# Reshaping an antibody against a Neobacillus protein

The starting design was an antibody Fv directed at a carboxymuconolactone decarboxylase family protein from Neobacillus.

Target sequence: MQQKTTKDWRDTIKEYDPEMDEKLFNYIGHILARESEIPRKYKELLLVATSSAMRNLSSLESHAQGALNHGATKKEIYEAISLASLSAGVPAFIEGLKVLEQLK

Starting design: VH: QVQLVQSGAEVKKPGSSVKVSCRASGGTFNYAGFSWVRQAPGQGLEWMGGIYPFKNTVHYAQKFQGRVTITADASTSTAYMELSSLRSEDTAVYYCARGQDDPYPEYGFYDRNLHYWGQGTLVTVSS VL: AIRMTQSPSSVSASVGDRVTITCRASQSLRKELAWYQQKPGKAPKLLIYSASTLQSGVPSRFSGSGSGTDFTLTISSLQPEDFATYYCQQTYRSVLTFGPGTKVDIK

Folding the sequences together gives this model.
Amino acid sequence: MQQKTTKDWRDTIKEYDPEMDEKLFNYIGHILARESEIPRKYKELLLVATSSAMRNLSSLESHAQGALNHGATKKEIYEAISLASLSAGVPAFIEGLKVLEQLK
Amino acid sequence: QVQLVQSGAEVKKPGSSVKVSCRASGGTFNYAGFSWVRQAPGQGLEWMGGIYPFKNTVHYAQKFQGRVTITADASTSTAYMELSSLRSEDTAVYYCARGQDDPYPEYGFYDRNLHYWGQGTLVTVSS
Amino acid sequence: AIRMTQSPSSVSASVGDRVTITCRASQSLRKELAWYQQKPGKAPKLLIYSASTLQSGVPSRFSGSGSGTDFTLTISSLQPEDFATYYCQQTYRSVLTFGPGTKVDIK
Repeated sequence: MQQKTTKDWRDTIKEYDPEMDEKLFNYIGHILARESEIPRKYKELLLVATSSAMRNLSSLESHAQGALNHGATKKEIYEAISLASLSAGVPAFIEGLKVLEQLK
Repeated sequence: QVQLVQSGAEVKKPGSSVKVSCRASGGTFNYAGFSWVRQAPGQGLEWMGGIYPFKNTVHYAQKFQGRVTITADASTSTAYMELSSLRSEDTAVYYCARGQDDPYPEYGFYDRNLHYWGQGTLVTVSS
Repeated sequence: AIRMTQSPSSVSASVGDRVTITCRASQSLRKELAWYQQKPGKAPKLLIYSASTLQSGVPSRFSGSGSGTDFTLTISSLQPEDFATYYCQQTYRSVLTFGPGTKVDIK
């Protein structure tokens, strides 16, 4: 059985604009990883909430896992998803709960 | 301190398959890229493919596309490489290797440098 | 895939010699190139990454330079423990490629 290799998104950036790859790495690090007033756990939970509101379930899954890796609980992730309903309605909340149910 | 411990040497017949394991300790398993590199007797290093477990992203060298399957099991912190349709030319030492932890695993900027290496697994293919 | 070459394929040298190894890529890597050292029967060891950054614990007699397509590993004063095979590897694309290796032998 042959496994397909998906082209890495960084390879695409490097094909058209290699300087952008370095800039994105530094930009993300500046916002997400640097020492700041909001600890990393809560930055991840905020990104869970915004990803839920945008119906971006792939980003939601990634940031929910990031939150777990930085000490968040599944209950805290549930609450972040629920906040999306206040800005984006109950359907965003319901779709976000599907991701929570599959988190390990 | 990251350590990689590979499964033991194997003797295989042509046409069969081999699956080599690489158990990782230290660091965060899901945050690192894992590579498989082989070396035939008297030959150079040959990258076979790699996996980034957090995103389940897999890449293979074209030479091995279709014969190699690379997987990872986060619950056991173990990476695997399976090579099928073995030939005598596949006789080699197979290494697993790992990068540093990715500081933002959500985006997949995983380290492609091979900072840590397993001890190697000799696979001998003979009739 | 990015093709990598190394020169020389081997070199005989004495303790104290300056040794220079060249690596060339078929396309620009910018600075995303690593160097590895391998002794017989052992796993490779990372020496340098990002073309010129020395890995922790690697002696300062090792240095790397270059960018784009041409890269150099230099051992300023060869020591007995430096007799090994040296490989470059591009880390620029998701499909990685090693160079063919350069063997450094005792004269």

Residues are numbered sequentially along each chain. All structures and binding effects here were computed, and none has been tested experimentally.

The third heavy-chain loop lay across the target's helices, setting Tyr104, Tyr107 and Phe109 against a hydrophobic patch around target Phe25 and Ile28. The second heavy-chain loop reached target Ser62 and Gln65, while the light chain met a charged stretch from target Asp8 to Glu22. Each round altered the best design so far, called the parent.

## Round 1: Heavy-chain 54

Heavy-chain phenylalanine 54, which rested against target Ser62 and Gln65, was changed to histidine. With histidine in place, predicted binding stayed about level, so the parent was kept. The new ring hydrogen-bonded to Ser62, perhaps making up for the lost packing.

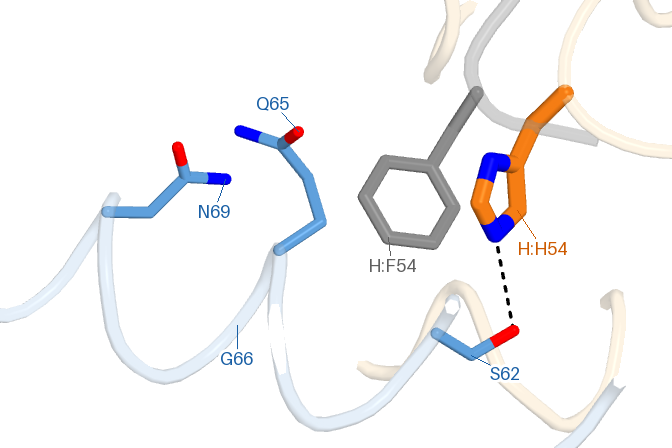
Heavy-chain phenylalanine 54 to histidine near target Ser62 and Gln65, with the old side chain gray, the new one orange and the target blue. Throughout, dashed lines are the polar contacts of just the one model drawn; some don't hold up in repeat predictions, and the text doesn't count them.

## Round 2: Heavy-chain 104, 109, 112 and light-chain 92

Heavy-chain tyrosine 104 went to arginine, phenylalanine 109 to tyrosine and arginine 112 to tyrosine, with light-chain tyrosine 92 to aspartate. The first two had covered the target's hydrophobic patch, the third paired with Asp8 and Asp11, and the last touched Lys14.

The prediction for this set was that binding went sharply down. No reliable pose emerged, so the cause was uncertain, though a charged arginine would seem ill suited to the patch.

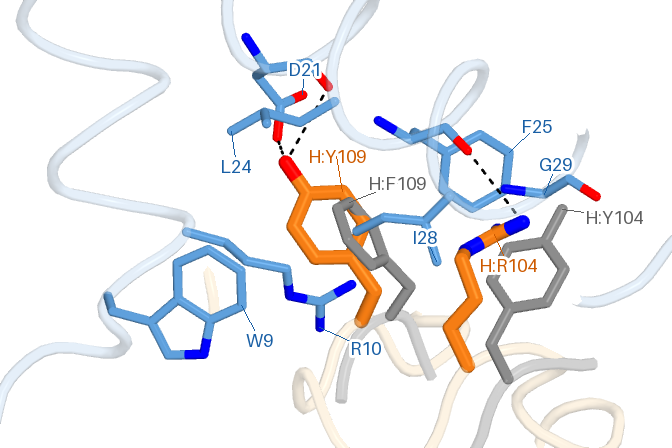
Heavy-chain phenylalanine 109 to tyrosine and tyrosine 104 to arginine, with target Trp9, Phe25 and Ile28.

## Round 3: Heavy-chain 54, 58, 103 and 104

The heavy-chain changes were phenylalanine 54 to tyrosine, valine 58 to threonine, proline 103 to histidine and tyrosine 104 to tryptophan. Val58 had grazed the target's N-terminus, and Pro103 and Tyr104 both leaned on target Phe25.

Together they rendered the binder less potent in the model. Trp104 still reached the patch, but His103 left Phe25, Tyr54 traded its packing for a hydrogen bond to the target Ser58 backbone, and heavy-chain Tyr31 lost its bond to target Asn69. Any of these could have contributed.

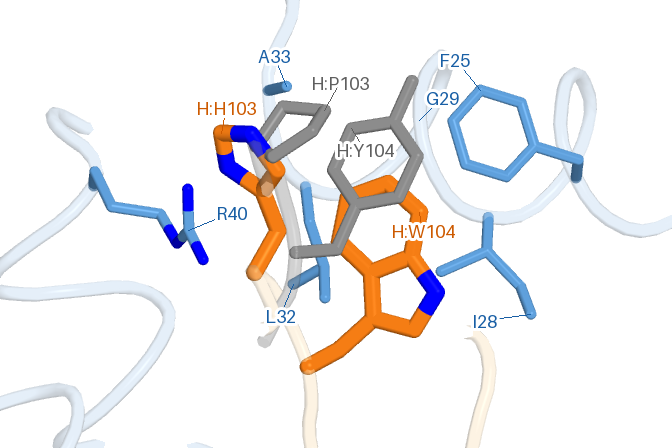
Heavy-chain tyrosine 104 to tryptophan and proline 103 to histidine, with target Phe25, Leu32 and Arg40.

## Round 4: Heavy-chain 55

Heavy-chain lysine 55, hydrogen-bonded to target Ser62, became arginine. Of the two designs, the better predicted binder was the parent. Arginine found no stable partner, and heavy-chain Pro103 slipped off target Phe25. Lysine's shape apparently mattered as well as its charge.

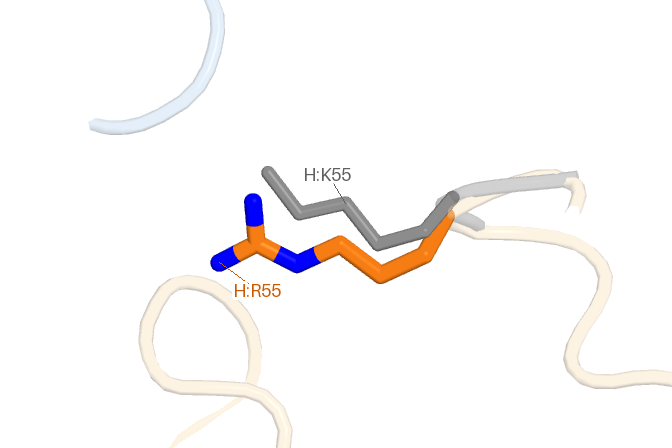
Heavy-chain lysine 55 to arginine, with the old binder laid onto the new pose and no target residue near enough to draw.

## Round 5: Heavy-chain 31, 104, 107 and light-chain 32

Heavy-chain tyrosine 31 went to lysine, tyrosine 104 to threonine and tyrosine 107 to tryptophan, with light-chain glutamate 32 to methionine. On the target, Tyr31 had bonded to Asn69, both other tyrosines touched Ile28, and Glu32 paired with Lys14.

Basically, the set pushed predicted binding far downward. The complex could not be modeled with confidence. Removing a salt bridge while remodeling the hydrophobic center may have been too disruptive.

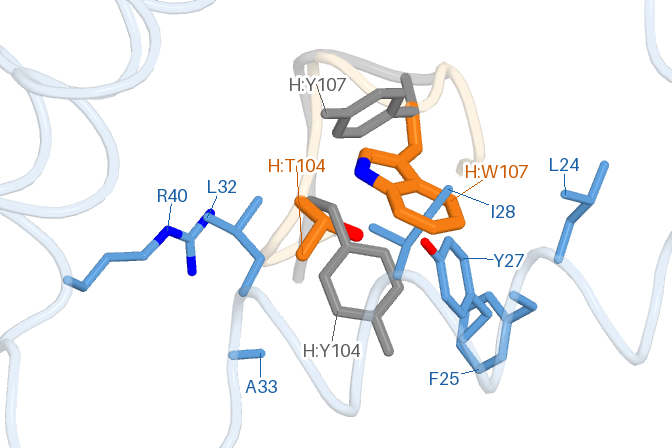
Heavy-chain tyrosine 104 to threonine and tyrosine 107 to tryptophan, laid onto the parent's pose near target Phe25, Ile28 and Leu32.

## Round 6: Heavy-chain 104

Heavy-chain tyrosine 104, lying against target Phe25, Ile28, Gly29 and Ala33, was changed to valine. This variant gained predicted affinity and became the parent.

Valine kept Phe25 and Ile28 and picked up Leu32, although heavy-chain Arg112 lost its salt bridge to target Asp11. A compact, nonpolar side chain probably nestled better here than a long ring. Threonine has a similar shape but carries a hydroxyl, and its other changes had prevented a fair comparison.

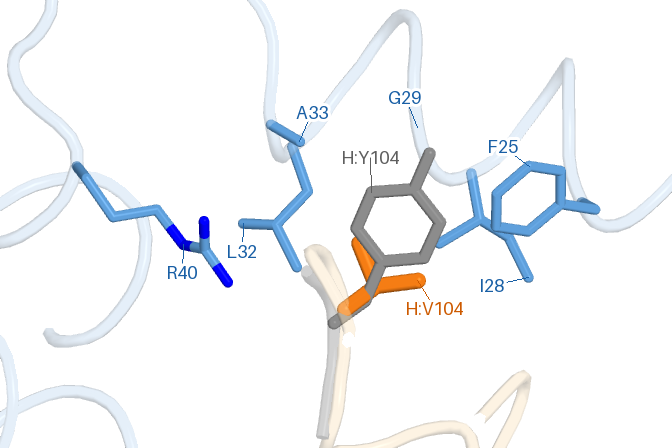
Heavy-chain tyrosine 104 to valine, with target Phe25, Ile28 and Leu32.

## Round 7: Heavy-chain 30, 54, 58 and 106

Heavy-chain asparagine 30 went to serine, phenylalanine 54 to arginine, valine 58 to glutamine and glutamate 106 to aspartate. Asn30 and Val58 had only brushed the target, while Phe54 sat by its Ser62 and Glu106 formed a salt bridge with its Arg40.

With these in place, predicted binding fell steeply. Arg54 bonded to Ser62 and Asp106 to target His63, but the Arg40 bridge vanished, plausibly because aspartate is shorter. Heavy-chain Lys55 and Tyr107 also let go of Ser62 and His63, respectively.

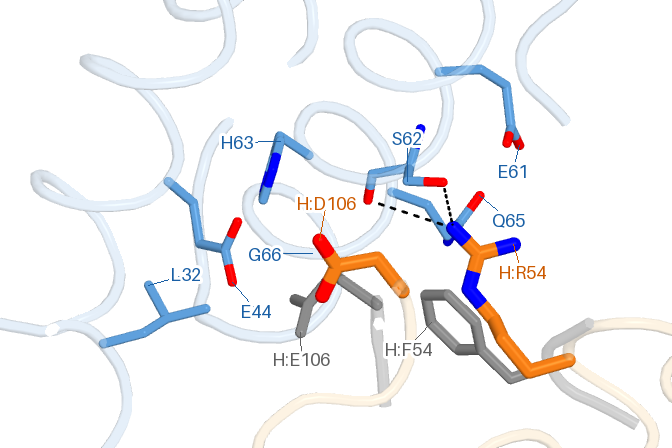
Heavy-chain glutamate 106 to aspartate and phenylalanine 54 to arginine, with target Ser62, His63 and Gln65.

## Round 8: Heavy-chain 30, 31, 104 and light-chain 92

Heavy-chain asparagine 30 became lysine, tyrosine 31 leucine and valine 104 proline, while light-chain tyrosine 92 became proline. The first two had lain near target Asn69, Val104 sat in the patch, and Tyr92's backbone bonded to target Lys14.

The computed verdict was that binding went far down, with no trustworthy pose. Proline restricts the backbone, so it may have distorted either contact loop.

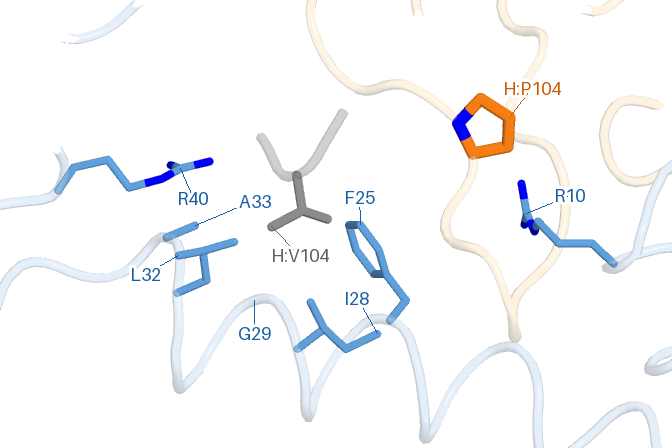
Heavy-chain valine 104 to proline, laid onto the parent's pose near target Phe25, Ile28 and Leu32.

## Round 9: Heavy-chain 59, 114 and light-chain 92, 93

Heavy-chain histidine 59 went to tyrosine and leucine 114 to phenylalanine, with light-chain tyrosine 92 to tryptophan and arginine 93 to lysine. His59, Tyr92 and Arg93 had touched target Asp8, Lys14 and Asp11, respectively, and Leu114 had no lasting contact.

These changes rendered the binder more potent in the model, and all were carried forward. Tyr59 added a hydrogen bond to Asp8, Trp92 extended to target Pro18, and Lys93 formed a salt bridge with target Glu15. Phe114 stayed clear. Better pairing with the acidic residues may have helped, but no change was isolated.

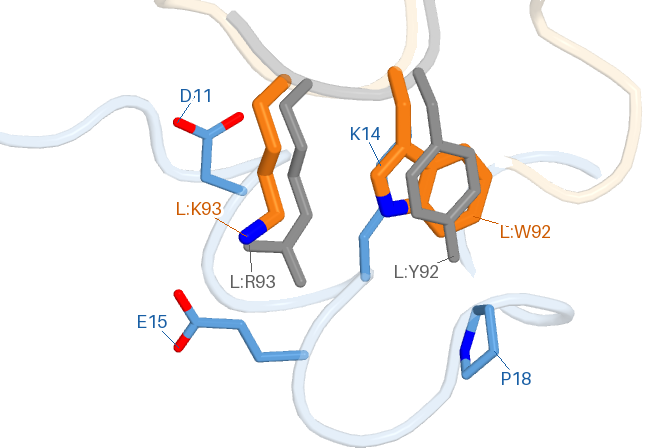
Light-chain tyrosine 92 to tryptophan and arginine 93 to lysine, with target Lys14, Glu15 and Pro18.

## Round 10: Heavy-chain 30, 54, 58 and light-chain 92

Heavy-chain asparagine 30 went to tyrosine, phenylalanine 54 to serine and valine 58 to aspartate, with light-chain tryptophan 92 to glutamate. In this parent, Val58 lay against target Gln3 and Thr5 and shared a backbone hydrogen bond with Lys4.

The parent was by far the better predicted binder. Tyr30 reached target Gln65 and Asn69, and Glu92 paired with target Lys14. However, Ser54 lost contact and the second heavy-chain loop largely released the target's N-terminus, which probably outweighed those additions.

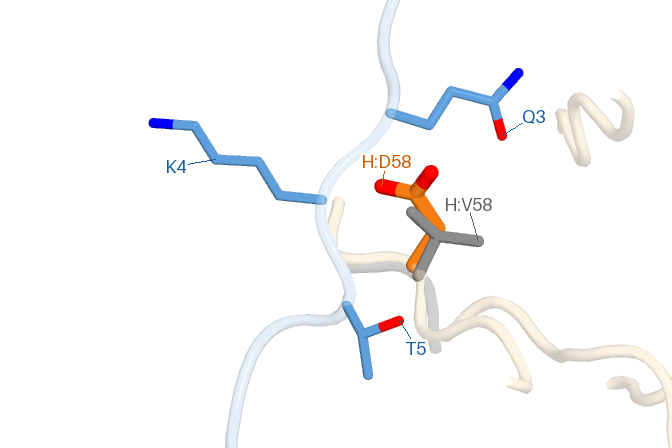
Heavy-chain valine 58 to aspartate, with target Gln3, Lys4 and Thr5.

## Round 11: Heavy-chain 109

Heavy-chain phenylalanine 109, nestled among target Trp9, Arg10, Leu24 and Phe25, became proline. In short, this pushed predicted binding downward.

Proline made only a backbone hydrogen bond to Arg10, and heavy-chain Tyr107 lost its backbone bond to Trp9. Heavy-chain Tyr110 moved against Phe25, but apparently could not replace the missing ring.

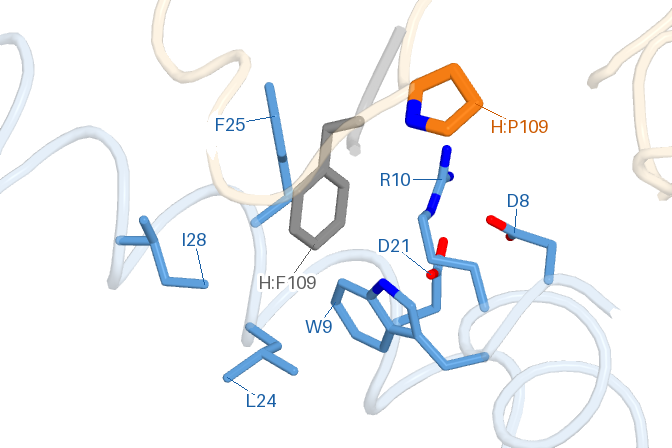
Heavy-chain phenylalanine 109 to proline, with target Trp9, Arg10, Leu24 and Phe25.

## Round 12: Heavy-chain 112

Heavy-chain arginine 112 was changed to isoleucine. It had formed salt bridges with target Asp8 and Asp11, while lying near the like charges of Arg10 and Lys14.

The variant lost predicted affinity. Isoleucine did not engage the target, and the heavy-chain Lys55 hydrogen bond and light-chain Lys93 salt bridge also disappeared. Arginine's attractions seemed to outweigh its repulsions.

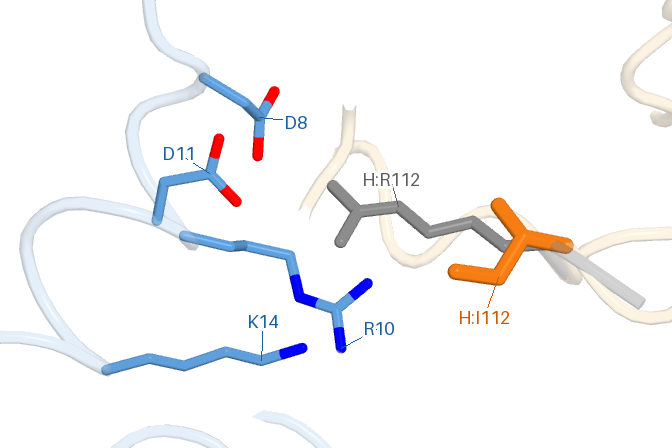
Heavy-chain arginine 112 to isoleucine, with target Asp8, Arg10, Asp11 and Lys14.

## Round 13: Heavy-chain 54, 58, 109 and 110

Heavy-chain phenylalanine 54 went to serine, valine 58 to alanine, phenylalanine 109 to tyrosine and tyrosine 110 to histidine. The first three had sat against target Ser62, Gln3 and Trp9, among others, while Tyr110 skimmed Asp8 and Arg10.

With these in place, modeled binding fell. Tyr109 preserved the ring's contacts and bonded to the target Asp21 backbone, and His110 stayed peripheral. Ser54 and Ala58 both lost touch with the target, making them the likelier causes.

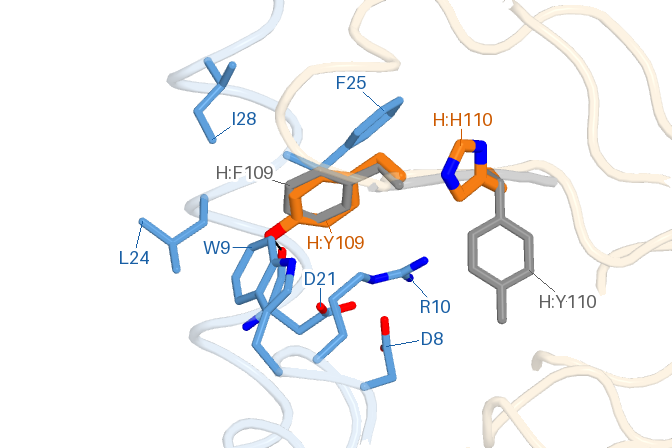
Heavy-chain phenylalanine 109 to tyrosine and tyrosine 110 to histidine, with target Trp9, Arg10 and Asp21.

## Round 14: Heavy-chain 54 and 109

Heavy-chain phenylalanine 54, beside target Ser62 and Gln65, became methionine, and phenylalanine 109, in the patch, became leucine. The call for this pair was that predicted binding dropped sharply.

Met54 kept only Gln65, Leu109 exchanged target Leu24 for Ile28, and heavy-chain Pro103 and Val104 both left target Phe25. Hydrophobicity alone did not seem to replace a flat ring at one or both sites.

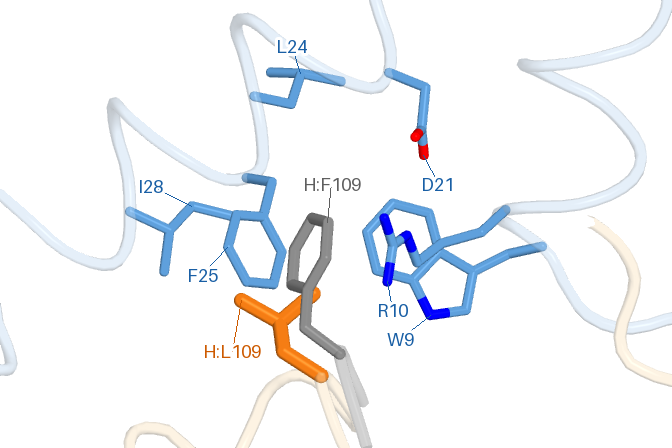
Heavy-chain phenylalanine 109 to leucine, with target Trp9, Leu24, Phe25 and Ile28.

## Round 15: Heavy-chain 31

Heavy-chain tyrosine 31, which touched target Asn69 and hydrogen-bonded to His70, went to asparagine. This left the binder neither more nor less potent in the model, and the parent stayed. Asparagine only grazed Asn69, suggesting that the tyrosine's contacts were worth little.

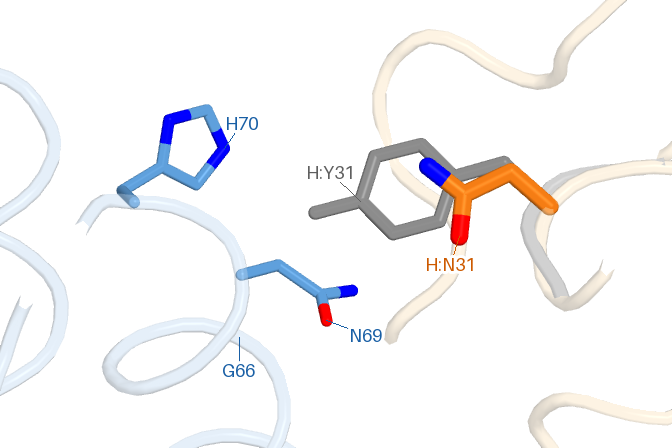
Heavy-chain tyrosine 31 to asparagine, with target Asn69 and His70.

## Round 16: Light-chain 92

Light-chain tryptophan 92, against target Lys14 and Pro18, was returned to tyrosine. Neither design was clearly the better predicted binder, so tryptophan remained.

Tyrosine kept the packing and backbone bond at Lys14 but missed Pro18, and some heavy-chain contacts with the target's N-terminus loosened. The gain in round 9 therefore probably owed little to tryptophan.

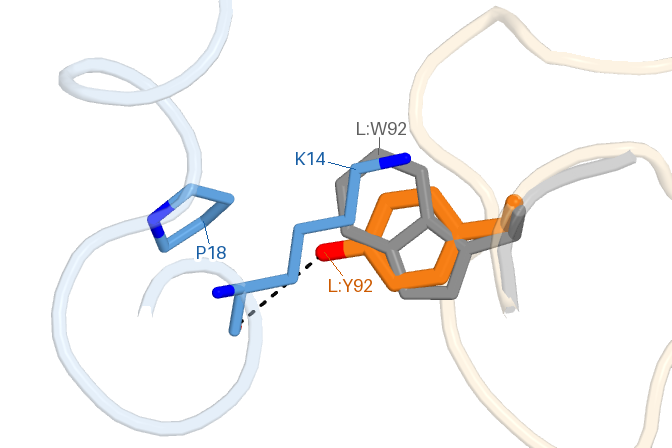
Light-chain tryptophan 92 to tyrosine, with target Lys14 and Pro18.

## Round 17: Heavy-chain 31 and 59

Heavy-chain tyrosine 31 became phenylalanine and tyrosine 59 became tryptophan. They had hydrogen-bonded to target His70 and Asp8, respectively. Basically, predicted binding went nowhere, and the parent was retained.

Both rings still lay against those partners without the bonds, while heavy-chain Glu106 gained contact with target Glu44 and Gly66. Neither hydroxyl appeared essential.

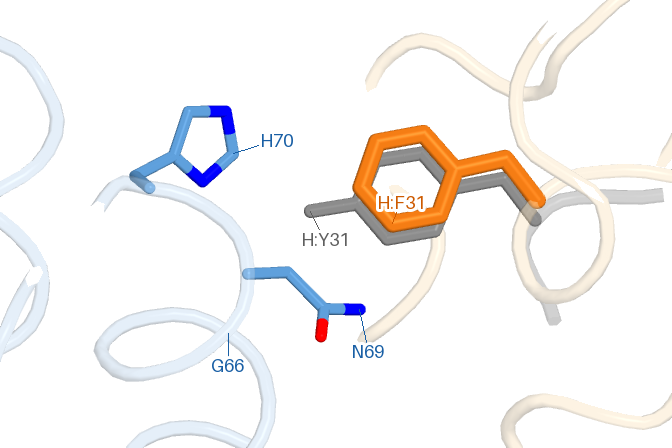
Heavy-chain tyrosine 31 to phenylalanine, with target Asn69 and His70.

## Round 18: Heavy-chain 31 and 52

Heavy-chain tyrosine 31, beside target Asn69 and His70, went to alanine, and tyrosine 52, which had no regular target contact, went to phenylalanine. The variant gained predicted affinity, and both changes were kept.

Neither new residue engaged the target, though heavy-chain Glu106 now touched target Gly66. The contacts did not explain the gain, and either change could have been responsible.

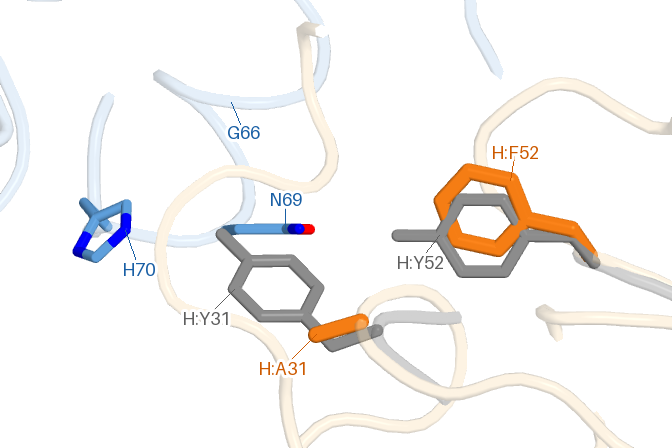
Heavy-chain tyrosine 31 to alanine and tyrosine 52 to phenylalanine, with target Gly66, Asn69 and His70.

## What this target wants

The round 18 design was best overall, with a confidently modeled interface and far better predicted binding than the start. It carried heavy-chain Ala31, Phe52, Tyr59, Val104 and Phe114, plus light-chain Trp92 and Lys93.

Final design: VH: QVQLVQSGAEVKKPGSSVKVSCRASGGTFNAAGFSWVRQAPGQGLEWMGGIFPFKNTVYYAQKFQGRVTITADASTSTAYMELSSLRSEDTAVYYCARGQDDPVPEYGFYDRNFHYWGQGTLVTVSS VL: AIRMTQSPSSVSASVGDRVTITCRASQSLRKELAWYQQKPGKAPKLLIYSASTLQSGVPSRFSGSGSGTDFTLTISSLQPEDFATYYCQQTWKSVLTFGPGTKVDIK

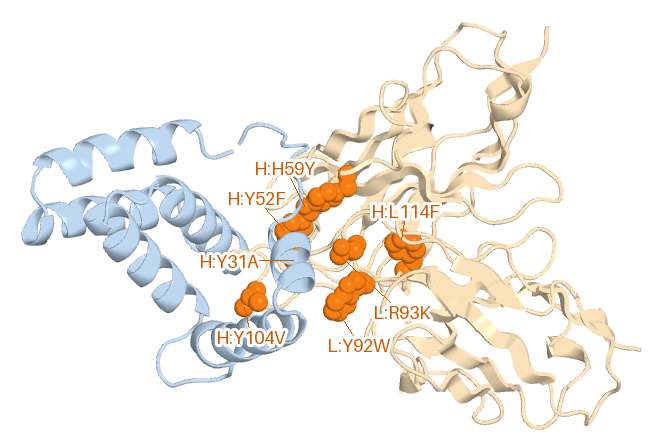
The final complex, with the target pale blue, the binder pale orange and side chains that differ from the start as orange spheres.

The predictions favored covering the target's Phe25 and Ile28 patch with a compact valine at heavy-chain 104 and an aromatic ring at 109, alongside Pro103 and Tyr107. Around that center, they favored heavy-chain Arg112 for target Asp8 and Lys55 for Ser62. The best design also paired heavy-chain Glu106 with target Arg40, and light-chain Glu32 and Lys93 with target Lys14 and Glu15, though these were never tested singly.

Rings at heavy-chain 54 and 59 and light-chain 92 allowed some variety, and heavy-chain 31 needed no large side chain. Heavy-chain Val58 accompanied a backbone pairing with the target's N-terminus that seemed worth preserving.

The predictions argued against proline at heavy-chain 109, arginine at 55 and isoleucine at 112. Less directly, they disfavored charged or polar residues at heavy-chain 104, shortening Glu106, and shrinking 54 and 58. New hydrogen bonds and salt bridges did not rescue designs that gave up established packing.